Mutating a helical minibinder against a GIY-YIG nuclease family protein

The starting design was a 77-residue minibinder that lay with its second helix against a GIY-YIG nuclease family protein from Hyphomicrobiales. All structures and binding outcomes described here were computed rather than measured.

Target sequence: MYSKILNAPGELYLGSDRQTAIAQGGRHFRSAAKAVAFAMEHAAPVSLRGAMLRVGGQTFERKQIIHLHEAMVDGALDH

Starting binder sequence: SKKKIKERIKEIKEYLENGKEDYEKKAKAYDEKLAKMAKEGFKDPEEARRVAKGYLDLAGKRFSLEDELEQLEEALQ

Predicted starting complex, target first:
């Protein structure tokens, strides 16, 4: 259920590959929605290649982060 | 207290406005540098990591303050 995931705290790792993203350290966000918005607004494509978002023990990679963002946009428009 | 919330809102708004032009110059420089490095195929991957992280740290600070501002304004309602 996307709303539970998007409202939960998340930690976002960005970098050109997974090792680089982890080495650069996580960025904490009070909600995964904020983390996804930050990634889509500010991460260059190279920084998304190794992206990892951790929410409640789940891990979301680049394609999944993009999919979450699409769901956020679609949900906003359905109102 | 609402007095402290209003004071923090003012502080954040002033910080964001006072630093806006400097932020925009730096963000543009980072974008241009990353675009050049990507066009060249990222031949120096450690430099690419440093530049990308530098931009994210810059953007992250402003993003965090904007998020705090949103929370504070919500708390006044």
């Amino acid at each position: 259920m996307y709303s539970k995931i998007l409202n939960a705290p998340g930690e976002l790792y960005l970098g050109s590959d997974r090792q680089t993203a982890i080495a650069q350290g996580g960025r904490h966000f009070r909600s995964a929605a904020k983390a996804v918005a930050f990634a889509m607004e500010h991460a260059a494509p190279v920084s998304l290649r190794g992206a990892m978002l951790r929410v409640g023990g789940q891990t979301f990679e680049r394609k999944q982060i993009i999919h979450l963002h699409e769901a956020m946009v679609d949900g906003a428009l359905d109102h | 207290s609402k007095k402290k919330i209003k004071e923090r809102i003012k502080e954040i708004k002033e910080y964001l406005e006072n630093g806006k032009e400097d932020y925009e110059k730096k963000a543009k420089a980072y974008d241009e540098k990353l675009a050049k490095m990507a066009k060249e195929g990222f031949k120096d991957p450690e430099e690419a990591r440093r530049v990308a992280k530098g931009y994210l740290d810059l953007a992250g600070k402003r993003f965090s303050l904007e998020d705090e501002l949103e929370q504070l304004e919500e708390a006044l309602q």

In the middle of that helix, the binder's Leu56 rested on the target's Leu14 and Phe38, while the binder's Phe63 sat among the target's Phe29, Lys34, Ala37 and Phe38. Binder residues Tyr55 and Ala59 met the target's His42. Acidic side chains faced basic ones, with the binder's Asp57 paired to the target's Arg27, and its Asp67 and Glu70 facing the patch formed by the target's Arg30 and Lys34. Each new design was made from the best one so far, called the parent sequence, and compared with it.

The first design changed the binder's phenylalanine 63 to asparagine, which was predicted to destabilize the complex. The phenyl ring had lain against the target's Phe29, Lys34, Ala37 and Phe38, and with asparagine the binder could not be placed reliably. A small polar amide was probably a poor substitute on this largely nonpolar surface.

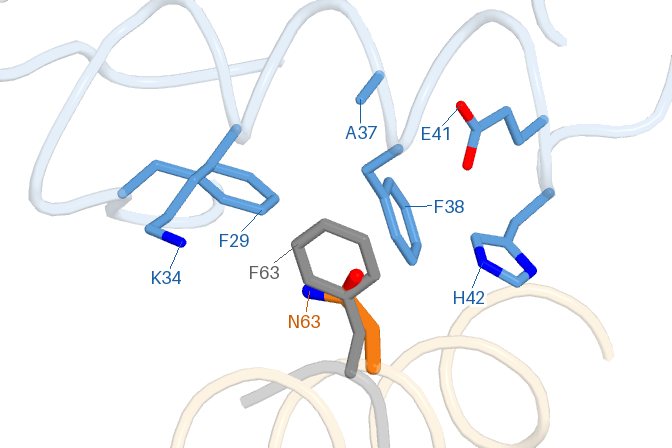
Binder phenylalanine 63 to asparagine, with the old side chain in gray, the new one in orange, and target residues including Phe29, Lys34, Ala37 and Phe38 in blue. Only one of the repeated predictions is pictured each time, with dashes for its possible hydrogen bonds; only those that persist from model to model count as bonds in the text.

Mutating phenylalanine 63 to leucine reduced predicted binding. No trustworthy arrangement of the complex emerged, so the new contacts could not be read. Leucine is nonpolar but smaller than phenylalanine and not flat, which suggested that hydrophobicity alone was not enough beside the target's Phe29 and Phe38.

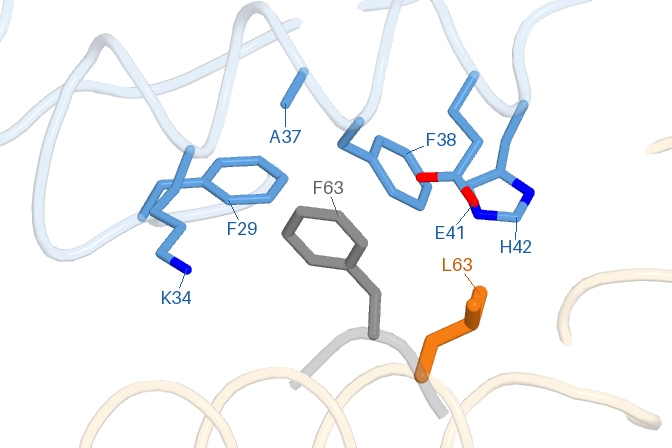
Binder phenylalanine 63 to leucine, laid onto the earlier design's pose beside the target's Phe29, Lys34, Ala37 and Phe38.

Changing phenylalanine 63 to glutamate was a predicted loss, and it too left the binder's position uncertain. Glutamate could in principle pair with the target's Lys34, but it removed the ring and would have brought a charge close to nonpolar side chains. The starting design remained the parent sequence.

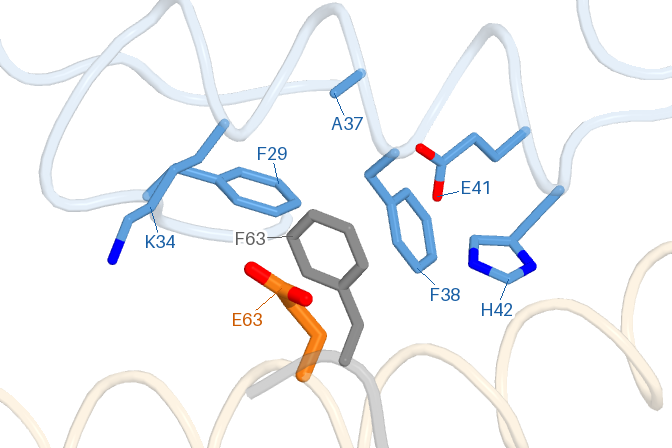
Binder phenylalanine 63 to glutamate, near the target's Phe29, Lys34, Phe38 and Glu41.

The next design changed the binder's alanine 38 to glutamate and gave a large predicted gain. This position lay in the first helix, and neither side chain made a lasting contact with the target, so the contacts did not explain the result. Glutamate may have favored the binder's own fold through nearby lysines, though that was only a conjecture. The mutation was carried forward.

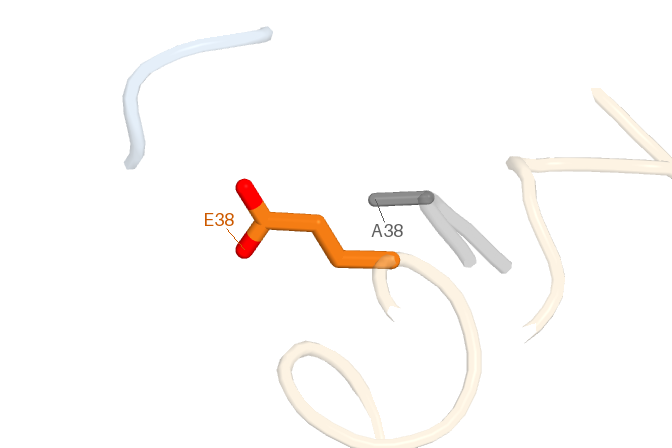
Binder alanine 38 to glutamate, with no target residue close enough to be drawn.

Mutating the binder's glutamate 70 to isoleucine was predicted to be harmful. In the parent sequence, this glutamate near the end of the second helix formed salt bridges with the target's Arg30 and Lys34, whereas isoleucine only grazed Lys34. A backbone hydrogen bond appeared between the binder's Leu56 and the target's Arg27, but apparently did not make up for the lost charge pairing. Glu70 stayed.

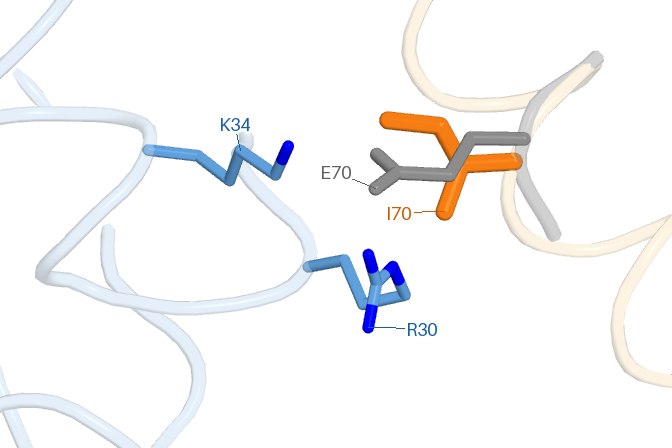
Binder glutamate 70 to isoleucine, beside the target's Arg30 and Lys34.

With phenylalanine 63 changed to serine, predicted binding was reduced. Serine still touched the target's Phe38 but no longer reached its Phe29, Lys34 or Ala37, and the binder's Asp67 lost its salt bridge to the target's Arg30. New contacts elsewhere, including one from the binder's Ala59 to the target's Phe38, did not rescue the design. Together with the earlier replacements, this suggested that the site needed the size and shape of an aromatic ring.

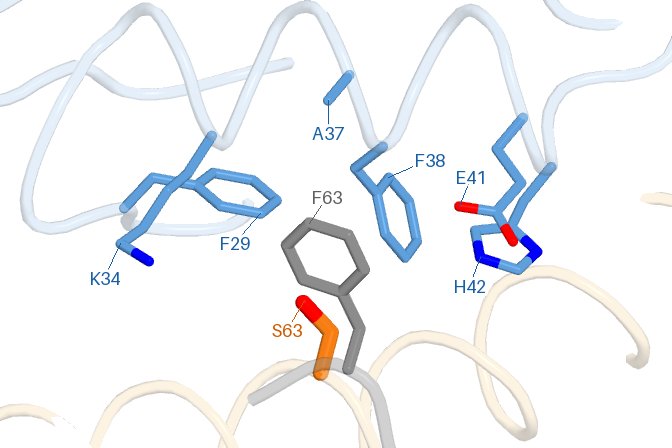
Binder phenylalanine 63 to serine, among the target's Phe29, Lys34, Ala37 and Phe38.

A design changing the binder's aspartate 67 to serine was predicted to destabilize the complex. Aspartate had lain against the target's Arg30 and Lys34 and formed salt bridges with them, while serine kept just a faint contact with Lys34. As at position 70, a helical turn away, the likely cause was the removal of a negative charge facing a positive patch. Asp67 was retained.

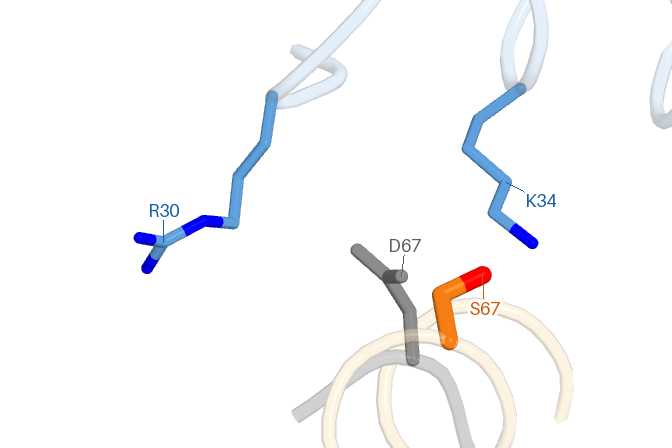
Binder aspartate 67 to serine, beside the target's Arg30 and Lys34.

Changing the binder's alanine 48 to valine greatly improved predicted binding. Alanine, early in the second helix, had made no persistent target contact, and valine only brushed the target's Val46. More happened further along the helix. The binder's Tyr55 gave up its hydrogen bond and packing with the target's His42 and settled on the target's Ala44. The binder's Leu56 traded the target's His42 for Ser47, and the binder's Ala59 met the target's Phe38. The bulkier valine may therefore have acted by adjusting how the helix was seated. This design became the parent sequence.

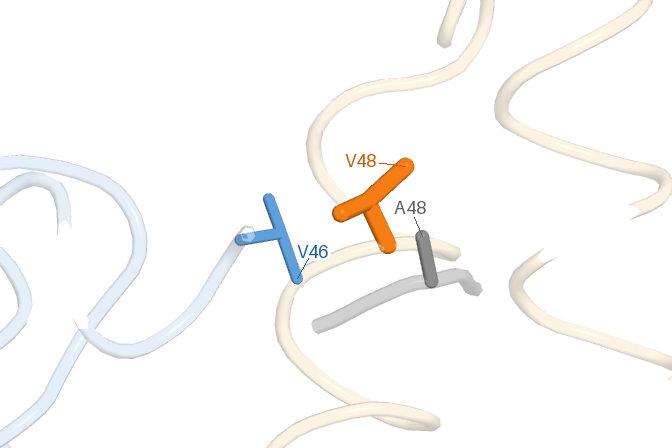
Binder alanine 48 to valine, near the target's Val46.

Mutating the binder's glutamine 71 to methionine left predicted binding essentially unchanged. Either side chain leaned on the target's Arg30, although in the new design the binder's Asp67 no longer packed against that arginine. The contact at position 71 seemed not to depend on glutamine's amide. The mutation was not kept.

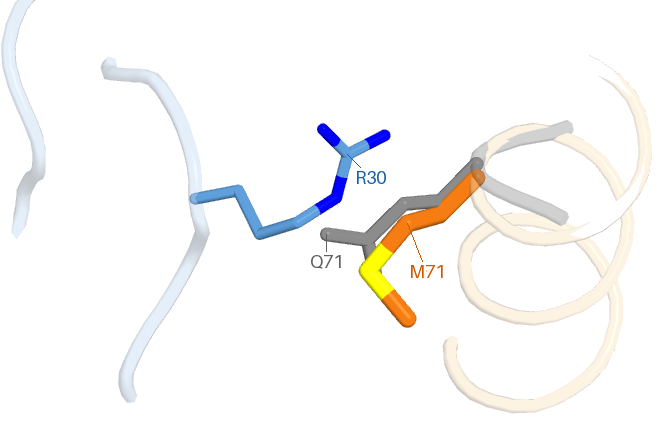
Binder glutamine 71 to methionine, beside the target's Arg30.

The next design combined tyrosine 55 to glutamine with glycine 60 to glutamine, and was predicted to stabilize the complex. The binder's Gln55 stayed against the target's Ala44 and added hydrogen bonds to the target backbone at His42 and Ala44. The binder's Gly60 had scarcely reached the target's Phe38, but Gln60 lay against the target's Arg27, Phe29 and Phe38 and hydrogen bonded to Arg27. The binder's Leu56 also came to rest on that arginine. Glutamine can pack with its methylene groups while its amide forms hydrogen bonds, which plausibly suited both sites. This design could not divide the credit between the mutations, and both were carried forward.

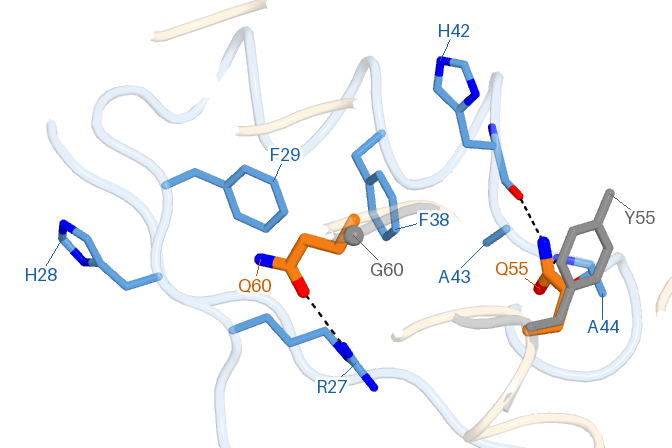
Binder tyrosine 55 to glutamine and glycine 60 to glutamine, with the target's Arg27, Phe29, Phe38, His42 and Ala44.

Changing leucine 56 to glutamate together with aspartate 57 to glutamate produced a large predicted loss. The binder's Leu56 had nestled among the target's Leu14, Arg27, Phe38, Ala43 and Ser47. Glu56 formed a salt bridge with Arg27 and a hydrogen bond with Ser47, but still lay against the nonpolar members of that group. The binder's Glu57 hardly reached Arg27, losing the salt bridge that aspartate had made, and its Gln55 lost the hydrogen bonds to the target backbone. Burying a charge probably cost more than the new polar contacts returned, although neither mutation was tried alone. Both were discarded.

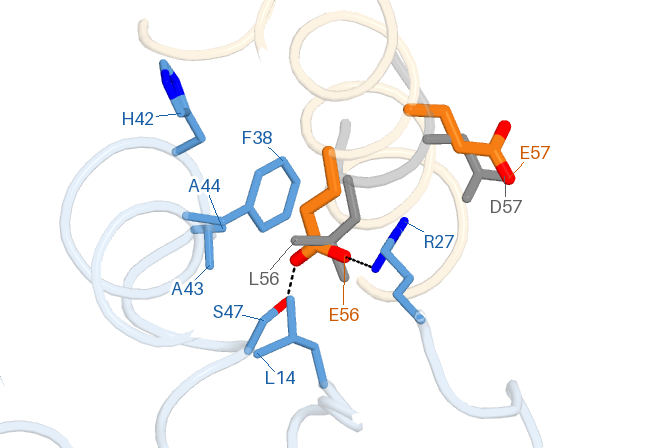
Binder leucine 56 to glutamate and aspartate 57 to glutamate, with the target's Leu14, Arg27, Phe38, Ala43 and Ser47.

Mutating the binder's leucine 34 to glutamine was predicted to be harmful. From the first helix, leucine had lightly touched the target's Ala44 and Val46, and glutamine skimmed only Ala44. The binder's Gln55 lost its hold on the target's Ala44 and its Leu56 left the target's Ser47, while its Ala59 gained the target's His42. Leucine may have supported this part of the interface in a way that a polar side chain could not, and it remained in the parent sequence.

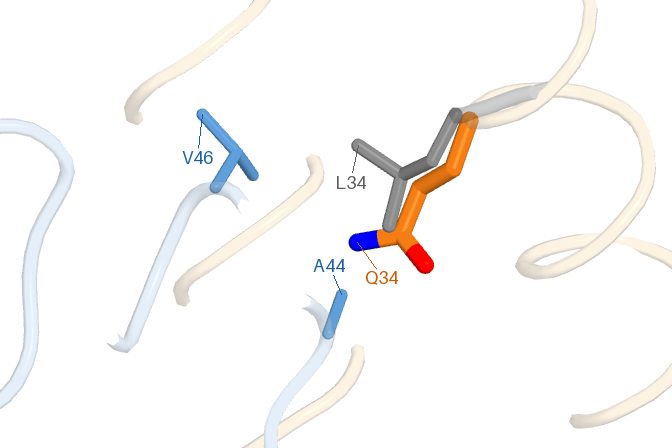
Binder leucine 34 to glutamine, near the target's Ala44 and Val46.

The change of the binder's lysine 53 to leucine was predicted to be harmless, though it offered no advantage. Both side chains rested against the target's Gln24, suggesting that this contact relied on the hydrocarbon part of lysine more than on its charge. The parent sequence stayed as it was.

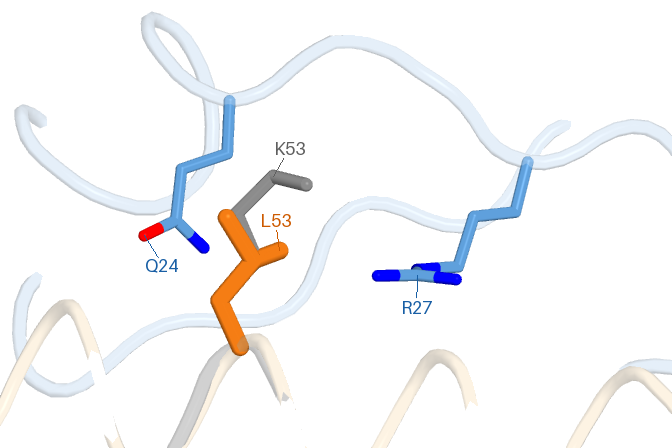
Binder lysine 53 to leucine, near the target's Gln24 and Arg27.

When the binder's alanine 59 was mutated to glutamine, predicted binding was about the same. Glutamine kept alanine's contact with the target's Phe38 and extended to the target's His42. The added contact may have been offset by the cost of confining a flexible polar side chain. Alanine was kept.

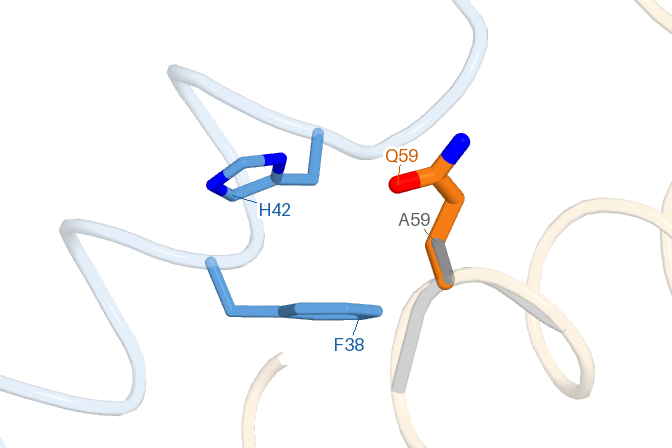
Binder alanine 59 to glutamine, beside the target's Phe38 and His42.

Pairing alanine 52 to serine with glutamine 60 to glycine gave neither a clear predicted gain nor a clear loss. At binder position 52, both side chains made only glancing contact with the target's Val46 and Ser47. Glycine at position 60 gave up the hydrogen bond to the target's Arg27 and nearly all of glutamine's packing, so the contacts did not explain the even result. It hinted that Gln55 had mattered more than Gln60 in the earlier gain, although Ser52 could have masked a loss. Neither mutation was adopted.

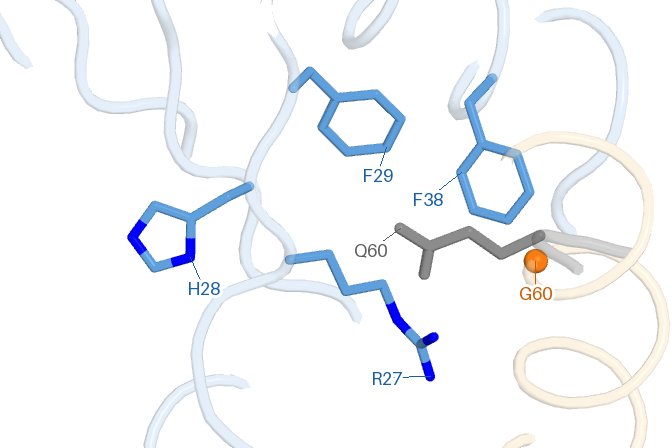
Binder glutamine 60 to glycine, with the target's Arg27, His28, Phe29 and Phe38.

A design changing the binder's arginine 49 to glutamine and aspartate 57 to tyrosine reduced predicted binding. Gln49 kept arginine's contact with the target's Thr20 and added a hydrogen bond to the target's Gln24. Tyr57, however, lost the salt bridge to the target's Arg27 and found no stable partner. The binder's Lys53 and Gln60 also parted from the target's Gln24 and Phe29, respectively. The missing salt bridge was a plausible cause, but the mutations were not separated, and both were dropped.

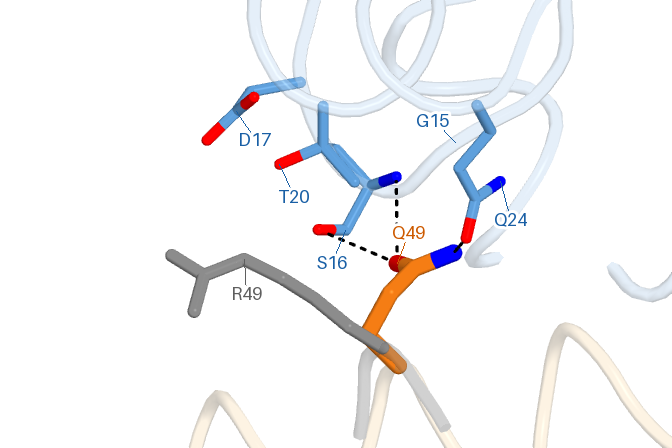
Binder arginine 49 to glutamine, near the target's Ser16, Thr20 and Gln24.

The best design overall carried alanine 38 to glutamate, alanine 48 to valine, tyrosine 55 to glutamine and glycine 60 to glutamine. Its predicted binding was greatly improved over the starting design, and its interface was modelled with confidence.

Final binder sequence: SKKKIKERIKEIKEYLENGKEDYEKKAKAYDEKLAKMEKEGFKDPEEVRRVAKGQLDLAQKRFSLEDELEQLEEALQ

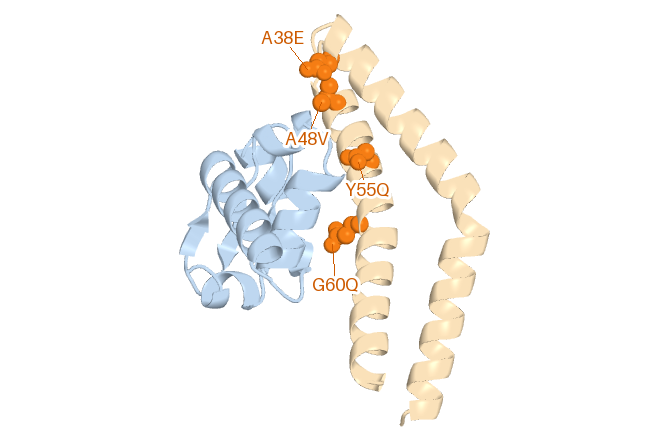
The whole final complex, with the target in pale blue, the binder in pale orange, and side chains that differ from the start as orange spheres.

Against this target, the predictions favored a helix with a nonpolar center and acidic residues alongside it. The center was carried by an aromatic ring at binder position 63, against the target's Phe29 and Phe38, and by leucine at position 56, against the target's Leu14 and Phe38. Acidic side chains at binder positions 67 and 70 matched the target's Arg30 and Lys34. Aspartate at position 57 paired with the target's Arg27, although the evidence for positions 56 and 57 came only from combined mutations. Glutamines at binder positions 55 and 60 were favored as a pair, with Gln55 bonding to the target backbone and Gln60 possibly dispensable.

The predictions also favored binder residues with little or no target contact, namely Glu38, Val48 and Leu34, while positions 53, 59 and 71 tolerated the replacements tried without benefit. They argued against smaller or polar side chains at position 63, against removing the acids that faced the target's basic residues, and probably against placing a charge in the nonpolar site around position 56.